Mutations in an antibody Fv modelled against F420H2 oxidase FprA

The starting design is an antibody Fv that the model cannot place reliably on its target, coenzyme F420H2 oxidase (FprA) from Methanobrevibacter arboriphilus. The target sequence used may cover only one domain of the enzyme. All structures and changes in binding come from computation, not experiment.

Target sequence: VTIVYDTMHYSTQKMAHEIAEGIMAEGYDVEMFFLHEDERSEIVKSILDSKAIAIGAPTINDEPYPSIGDLMYYLKGLRFERTGIKRKAVTFGSMGGKGGTPASLGKDLGEYGFDVVDTCEVYYVPDEEENKACFKLGQKLVEEAKKI

Starting design: VH: QVQLVQSGAEVKKPGASVKVSCKASGYTFTHYYIHWVRQAPGQGLEWMGRINPSSGSTKYAPRLQDRVTMTRDTSTSTVYMELSSLRSEDTAVYYCARGYYYGSGFDYWGQGTTVTVSS VL: DVVMTQSPLSLPVTLGQPASISCKSSQSLVYSDGNTYLNWFQQRPGQSPRRLIYKVSNRDSGVPDRFSGSGSGTDFTLKISRVEAEDVGVYYCMQGTHFPYTFGQGTRLEIK

The predicted pose of the binder on its target:
């Protein structure tokens, strides 16, 4: 399973960590990538080798970060619908205002050939219940991926 | 408690290689990058590179790219840094450090490993 | 590589007096996300470095409020409002905006 995220703040990274813990609790390996530090070619290679992905970004001024947009544009060009495998996906993020980035990313991934099974969005910093929800999201992603 | 514990001091001859370990505890190993920074005697700090312990993906300072290799073992929560073709100017204290965001520095550091390269 | 230039390189200070350390970069440290990744580290004698300040002005947990960071673009300052004996050591600025990460030369703070 491949997790890719971007963040300016601790919140989205915390969510990514909780999702990863949920995946690892099911006995699966996770490759995590932070868009500002990791190379896009390695991220794409990991996605191509995976049956399941999680993509996260914060909502800043009600818009996703440019680095996420760049990755999404690249994924669009790869035509995943042609691979014969409908990979599972979740999206996540934190917000300080209007929100909606996880839903928007999910819509785009669906158009690119992914089966988006759920989203998770929190206000500012995830509380204890929201942390548990991210953990369960990771578990759900694995459960859906096993059906492939 | 977050801890990074490094392997002990090494004395090497020019042309040899050294492999320094950094064992992490107190947190989920795969959630944070591990960076390596070295400090020659009486000198400043030099960033050498970093590894993503989740994927094994690496990024090295261009000056060291041809001689440095970073690896990890997720089963032991350990990162390794290997520096080959050692020269006297590689004599330094080598630190591993945990990174959170790219660019924001390092919040926890290992105790340092002294590597001495002498004839 | 971005060159980070600290001044002064040696800073003898009387106990209880203020101290100020300058760090200048050869390029703007403003990243495309709007953040400025300029960090300050302290290395006490015989110890590993410790982060004091990240993103120009944010103090790390456990760092006394007598430490403050400021600046923008290419010019940055670390200030200690009242120097204490435990502040002896070497202070480094580091930029994390441009690859590879680079440090300043260090400023050795000593009590005179």
């Amino acid at each position: 399973v491949t997790i890719v995220y971007d963040t300016m703040h601790y919140s989205t990274q915390k969510m990514a960590h909780e999702i990863a813990e949920g995946i690892m609790a099911e006995g699966y390996d996770v490759e995590m990538f932070f868009l500002h530090e990791d190379e896009r070619s390695e991220i794409v290679k990991s996605i191509l080798d995976s049956k399941a992905i999680a993509i996260g970004a914060p909502t800043i001024n009600d818009e996703p970060y440019p680095s996420i947009g760049d990755l999404m544009y690249y994924l669009k060009g790869l035509r995943f619908e042609r691979t014969g495998i409908k990979r599972k996906a979740v999206t996540f993020g934190s917000m300080g205002g209007k929100g909606g980035t996880p839903a928007s990313l999910g819509k785009d991934l669906g158009e690119y050939g992914f089966d988006v099974v759920d989203t998770c969005e929190v206000y500012y910093v995830p509380d204890e219940e929201e942390n548990k929800a991210c953990f369960k999201l990771g578990q759900k992603l694995v459960e859906e991926a096993k059906k492939i | 408690q977050v801890q990074l514990v490094q392997s002990g001091a090494e004395v090497k001859k020019p042309g040899a290689s050294v492999k320094v370990s950094c064992k992490a505890s107190g947190y989920t190993f795969t959630h944070y990058y591990i960076h390596w920074v070295r400090q020659a005697p009486g000198q400043g700090l030099e960033w050498m590179g970093r590894i993503n312990p989740s994927s094994g993906s690496t990024k090295y300072a261009p000056r060291l790219q041809d001689r440095v290799t970073m690896t990890r073992d997720t089963s032991t929560s350990t990162v390794y840094m290997e520096l080959s073709s050692l020269r006297s100017e590689d004599t330094a204290v080598y630190y591993c450090a945990r990174g959170y965001y790219y660019g924001s520095g390092f919040d926890y550091w290992g105790q340092g490993t002294t590597v001495t390269v002498s004839s | 590589d971005v060159v980070m230039t600290q001044s002064p390189l040696s800073l003898p200070v009387t106990l209880g007096q203020p101290a100020s350390i300058s760090c200048k970069s050869s390029q703007s440290l403003v990243y495309s996300d709007g953040n400025t990744y300029l960090n300050w580290f302290q290395q006490r004698p015989g110890q590993s470095p410790r982060r004091l300040i990240y993103k120009v002005s944010n103090r790390d947990s456990g760092v006394p409020d007598r430490f403050s960071g400021s600046g923008s673009g290419t010019d940055f300052t670390l200030k200690i409002s009242r120097v204490e004996a435990e502040d002896v050591g070497v202070y480094y600025c580091m930029q994390g905006t441009h690859f590879p990460y680079t440090f300043g030369q260090g400023t050795r703070l000593e009590i005179k």

HC and LC mark the antibody's heavy and light chains, and numbering is sequential along each chain. Each trial mutates the parent, the best design up to that point, and is compared with it.

1. HC H31N/S54Y/Y102H alters all three heavy-chain binding loops, at residues with no assignable contacts. The predicted effect is neutral: the variant fares as poorly as the parent and is set aside. It also lacks a dependable pose, so little can be inferred about these side chains.

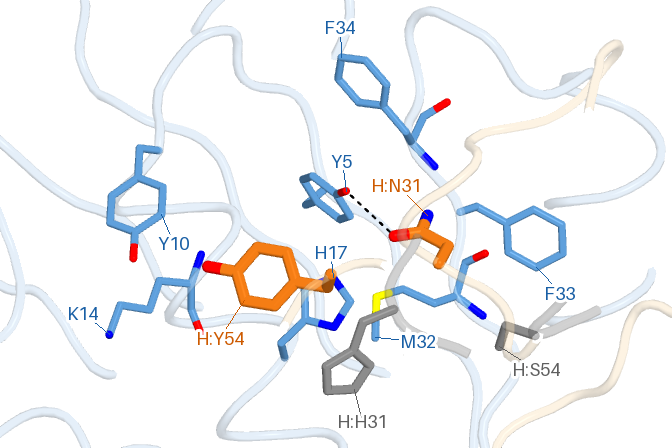
HC H31N/S54Y is shown with target Y10, K14, H17, M32 and F34, with old side chains in gray, new ones in orange and target residues in blue. Only one of the repeated predictions is pictured each time, with dashes for its possible hydrogen bonds; the description keeps to bonds found in a majority of the models.

2. HC T30M/H31Y and LC D33V put more hydrophobic side chains in the first loop of each chain, again where no partners are known. By the model, this variant is no more likely to bind. The added nonpolar surface does not settle the Fv on the target, and the starting design remains the parent.

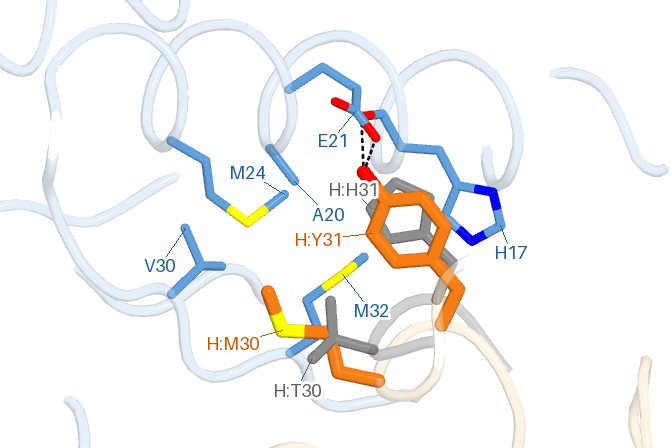
HC T30M/H31Y is shown with target H17, A20, E21, M24, V30 and M32.

3. HC G99V/Y100S/G105Y replaces two glycines and a tyrosine in CDR-H3, none with a defined place on the target. The predicted effect is strongly positive, and the variant becomes the parent. A pose emerges in which the backbone of HC S100 hydrogen-bonds to target Q13, while HC V99 and Y105 make no consistent target contact. Removing flexible glycines and moving bulk along the loop may favor a shape that fits, but no single mutation can be credited.

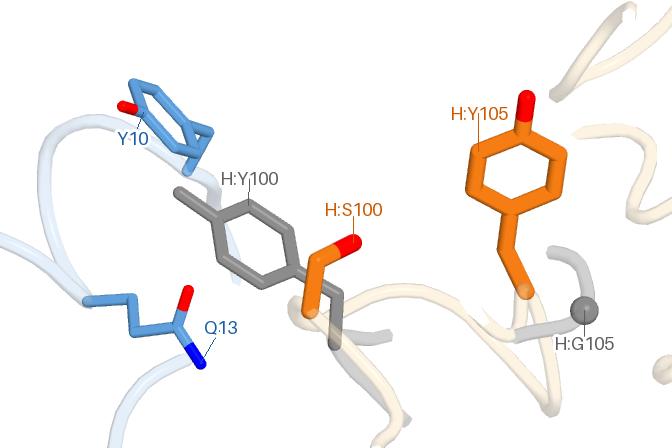
HC Y100S/G105Y is shown with target Y10 and Q13.

4. HC N52D/S54L changes CDR-H2. In the parent, both residues hydrogen-bond to the backbone of target M32, in a strand; HC N52 also bonds to target D38, and HC S54 rests against target E31. The variant is far inferior by the score and is dropped. It no longer docks reliably. Aspartate and leucine side chains cannot donate the original hydrogen bonds, and aspartate would face the like charge of target D38, so either mutation could be responsible.

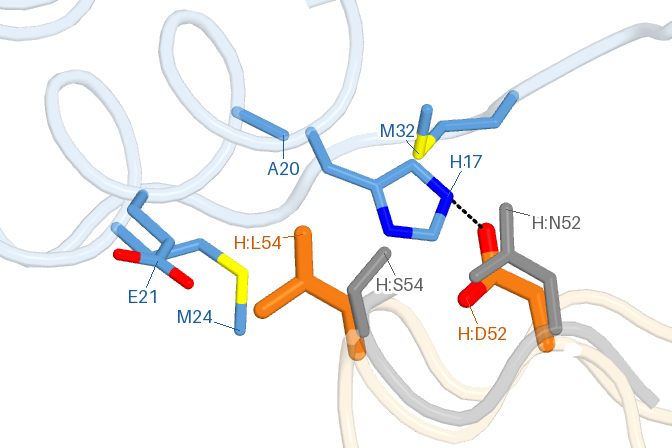
HC N52D/S54L is shown with target H17, A20, E21, M24 and M32, with the parent laid onto the new pose.

5. HC Y102W enlarges a CDR-H3 aromatic residue that lies against target H9. Predicted binding is essentially unchanged, and the parent stays. The tryptophan lies instead against target F34, H36 and E37, and LC D33 gains contact with target M8. The ring appears to trade one patch for another of similar value.

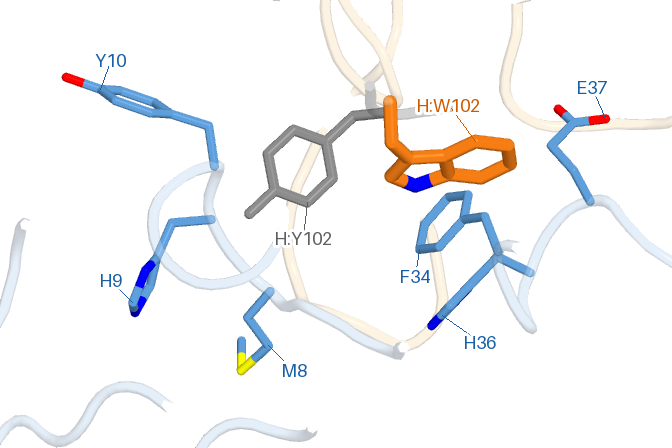
HC Y102W is shown with target M8, H9, Y10, F34, H36 and E37.

6. HC Y102W/Y105G again replaces the tyrosine beside target H9 and also removes one with no persistent target contact. The variant is about level with the parent by the score and is not kept. HC W102 meets target F34, H36 and E37, now with a hydrogen bond to E37. However, HC Y33 leaves target F34 and HC S100 loses its bond to target Q13, so gains and losses may cancel.

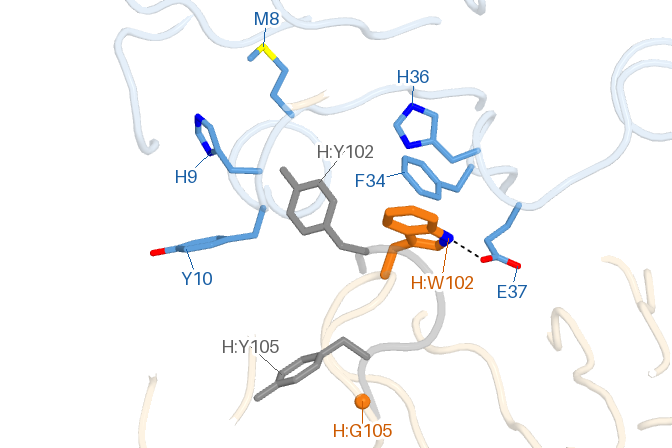
HC Y102W/Y105G is shown with target H9, F34, H36 and E37.

7. HC V99L/S104T/Y105P changes three CDR-H3 residues that do not consistently reach the target. The predicted effect is probably negative, and the parent is retained. Of the new residues only HC T104 grazes the target, at M8, and the bond from HC S100 to target Q13 disappears. The proline or the larger leucine may distort the loop, though their effects are not separated.

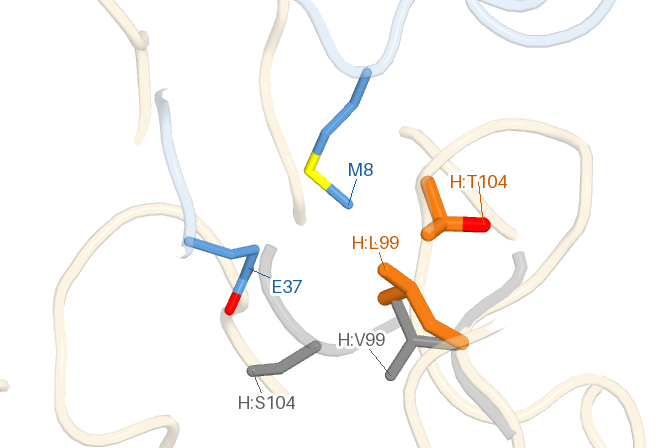
HC V99L/S104T is shown with target M8 and E37.

8. LC D33Y replaces a CDR-L1 aspartate that sits against target H36. By the model, the variant is slightly more likely to bind, and it becomes the parent. LC Y33 contacts target Y65, while the backbone of LC G96 gains a hydrogen bond to target H36. The small benefit plausibly comes from adding aromatic contact while the histidine keeps a partner.

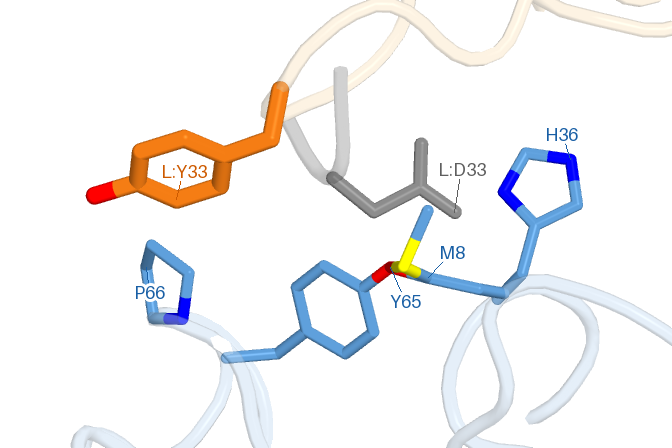
LC D33Y is shown with target M8, H36, Y65 and P66.

9. HC Y102W/Y105G is combined with LC K55E/R59L/F99R. In the current parent, HC Y102 contacts target T7, M8, H9 and F34, with hydrogen bonds to the T7 backbone and from its own backbone to target Q13. HC Y105 bonds to target E37, LC K55 brushes target M8 and H9, and LC R59 and F99 have no stable target partners. The variant is superior by the score, and all five mutations are carried forward. LC R99, in CDR-L3, forms a salt bridge with target E37. HC W102 bonds to the same glutamate and lies against it and target F34 and H36, while HC R50 also closes against E37. HC G105, LC E55 and LC L59 make no lasting contact. The bonds from LC G96 to target H36 and LC Y101 to target E37 are lost, as is the contact of HC H31 with target M32. Because the HC pair is neutral in trial 6, the new salt bridge is an attractive explanation, but the parent differs and LC F99R is not tested alone.

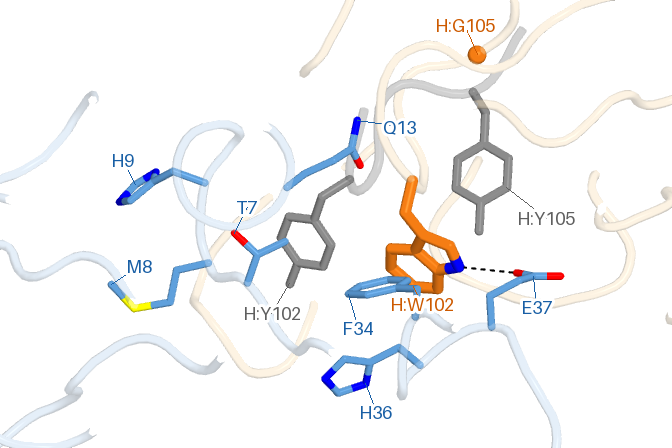
HC Y102W/Y105G is shown with target T7, M8, H9, Q13, F34, H36 and E37.

10. HC S55K puts a long, positive side chain in place of a CDR-H2 serine that rests on target E31 and F33. The predicted effect is strongly negative, and the mutation is discarded. The lysine forms a salt bridge with target E31 and still touches F33; HC S57 gains a bond to target D38, and HC K59 stops packing against target E39. These contacts do not explain so large a loss. Crowding beside the strand, or the cost of stripping water from the lysine, may contribute.

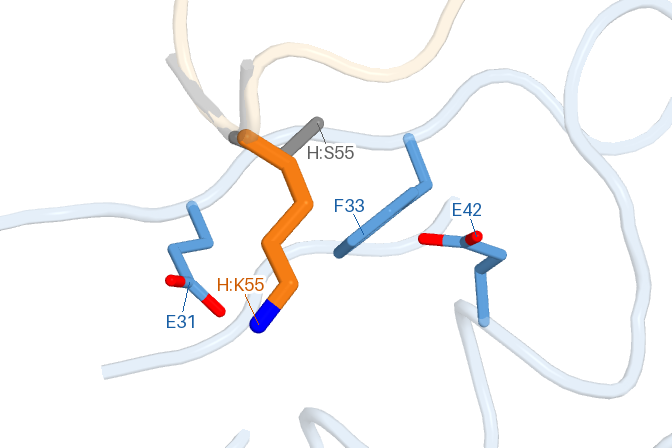
HC S55K is shown with target E31, F33 and E42.

11. HC S55G/S100Y removes that same serine side chain and restores tyrosine where the CDR-H3 backbone bonds to target Q13. The model finds the variant less likely to bind, so the parent stands. HC Y100 keeps the backbone bond, but HC G55 only skims target E31 and no longer meets F33. HC S57 switches from target E42 to D38, LC Y33 shifts from target Y65 to D6, and HC H31 regains target M32. Lost packing at HC 55 is a possible cause, although the tyrosine may share responsibility.

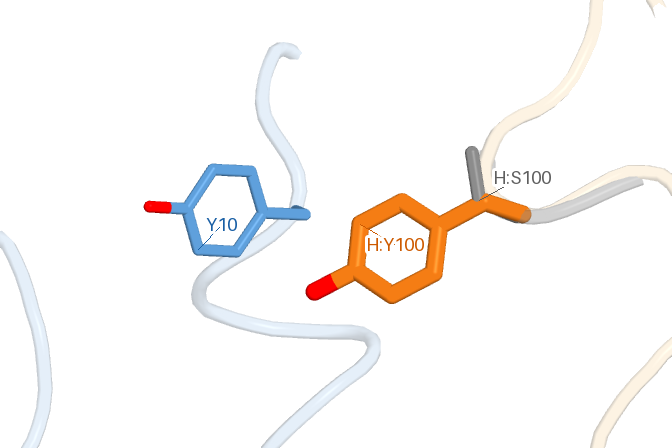
HC S100Y is shown with target Y10.

12. HC V99M/S100G lengthens a valine with no regular target contact and trims the serine whose backbone bonds to target Q13. The variant is inferior by the score and is not adopted. Glycine preserves the bond, and methionine finds no target partner. HC T28, H31 and Y33 gain contacts with target M24, M32 and F34, respectively, while HC S55, K59 and W102 lose packing against target E31, E39 and H36. This suggests an indirect effect of loop shape on how the Fv sits.

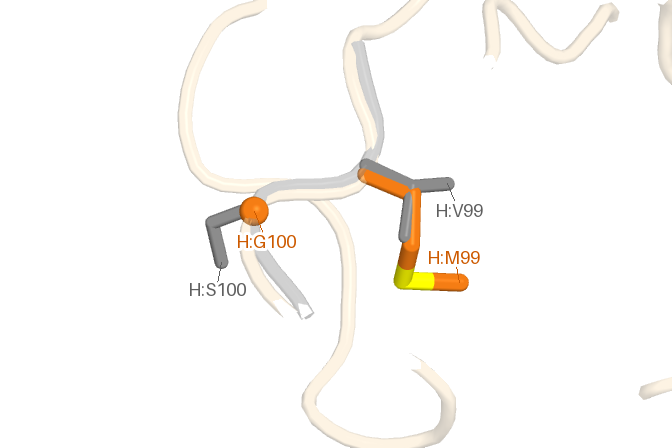
HC V99M/S100G is shown, with no target residue near enough to be drawn.

13. HC V99F places an aromatic ring at the same valine, which has no steady partner on the target. The predicted effect is negative, and the valine is kept. The phenylalanine reaches target F34 and E37, and HC H31, Y33 and Y101 gain contacts with target M32, F34 and Q13, respectively. Yet HC R50 no longer packs against target E37, HC K59 loses its bond to the E37 backbone, and HC S100 loses its bond to target Q13. The ring seems to displace interactions worth more than those it adds.

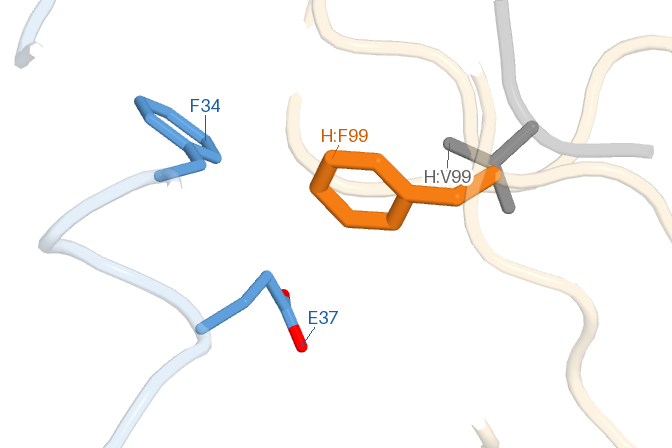
HC V99F is shown with target F34 and E37.

14. HC V99L/S100Y is paired with LC Y101R in CDR-L3. Of the original residues, only HC S100 consistently engages the target, through its backbone bond to Q13. By the model, the variant is less likely to bind, and the parent is unchanged. LC R101 forms a salt bridge with target E37, which HC L99 just reaches, and HC Y100 keeps the backbone bond while contacting target Y10. HC H31, Y33 and S57 also gain contacts, but HC K59 loses its bond to the target E37 backbone and its packing and salt bridge with E39. Another arginine may be redundant at an already paired glutamate, and extra bulk at HC 99 and 100 may also carry a cost.

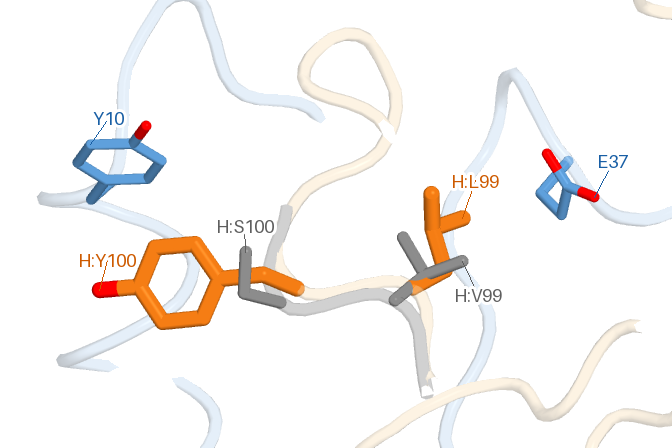
HC V99L/S100Y is shown with target Y10 and E37.

The best design overall comes from trial 9 and carries HC G99V/Y100S/Y102W and LC D33Y/K55E/R59L/F99R, with HC 105 back to glycine. It is far superior to the starting design by the score, and its interface is predicted with moderate confidence.

Final design: VH: QVQLVQSGAEVKKPGASVKVSCKASGYTFTHYYIHWVRQAPGQGLEWMGRINPSSGSTKYAPRLQDRVTMTRDTSTSTVYMELSSLRSEDTAVYYCARVSYWGSGFDYWGQGTTVTVSS VL: DVVMTQSPLSLPVTLGQPASISCKSSQSLVYSYGNTYLNWFQQRPGQSPRRLIYEVSNLDSGVPDRFSGSGSGTDFTLKISRVEAEDVGVYYCMQGTHRPYTFGQGTRLEIK

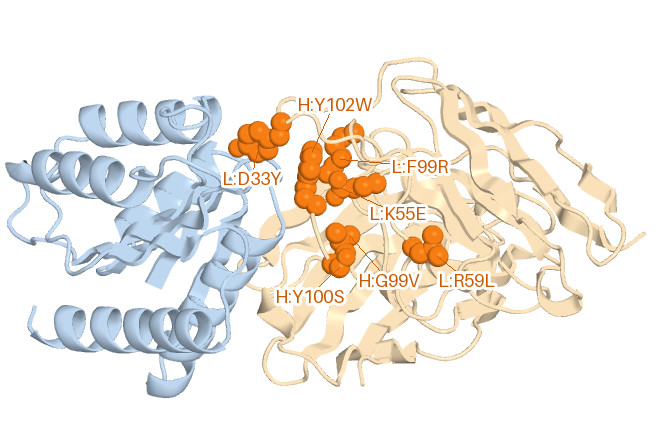
The final complex is shown with the target in pale blue, the binder in pale orange and side chains that differ from the start as orange spheres.

The predictions favor a binder that meets the target's acidic E37, D38 and E39 loop with well-placed positive charges, here HC R50, HC K59 and LC R99, supported by hydrogen bonds from HC Y33 and N52. Aromatic residues cover the neighboring surface: HC W102 on target F34 and H36, HC Y101 on target H9 and Y10, LC Y31 on target H36, and LC Y33 on target M8, I60 and Y65. At HC 102, tyrosine does about as well when compared directly. HC T28, H31 and Y32 hold the target helix at H17 and E21.

Along the target strand from E31 to F33, the model prefers compact, neutral, polar residues, namely HC N52, S54 and S55. In CDR-H3 it prefers valine at HC 99 and serine at HC 100, probably for loop shape. It disfavors lysine at HC 55 and replacing the donors at HC 52 and 54 together. Every variant with a residue larger than valine at HC 99 is inferior or probably so, though only phenylalanine is tested alone. A new salt bridge or extra packing does not by itself improve predicted binding, and the variants that loosen the hold of HC K59 on the acidic loop all fall behind their parent.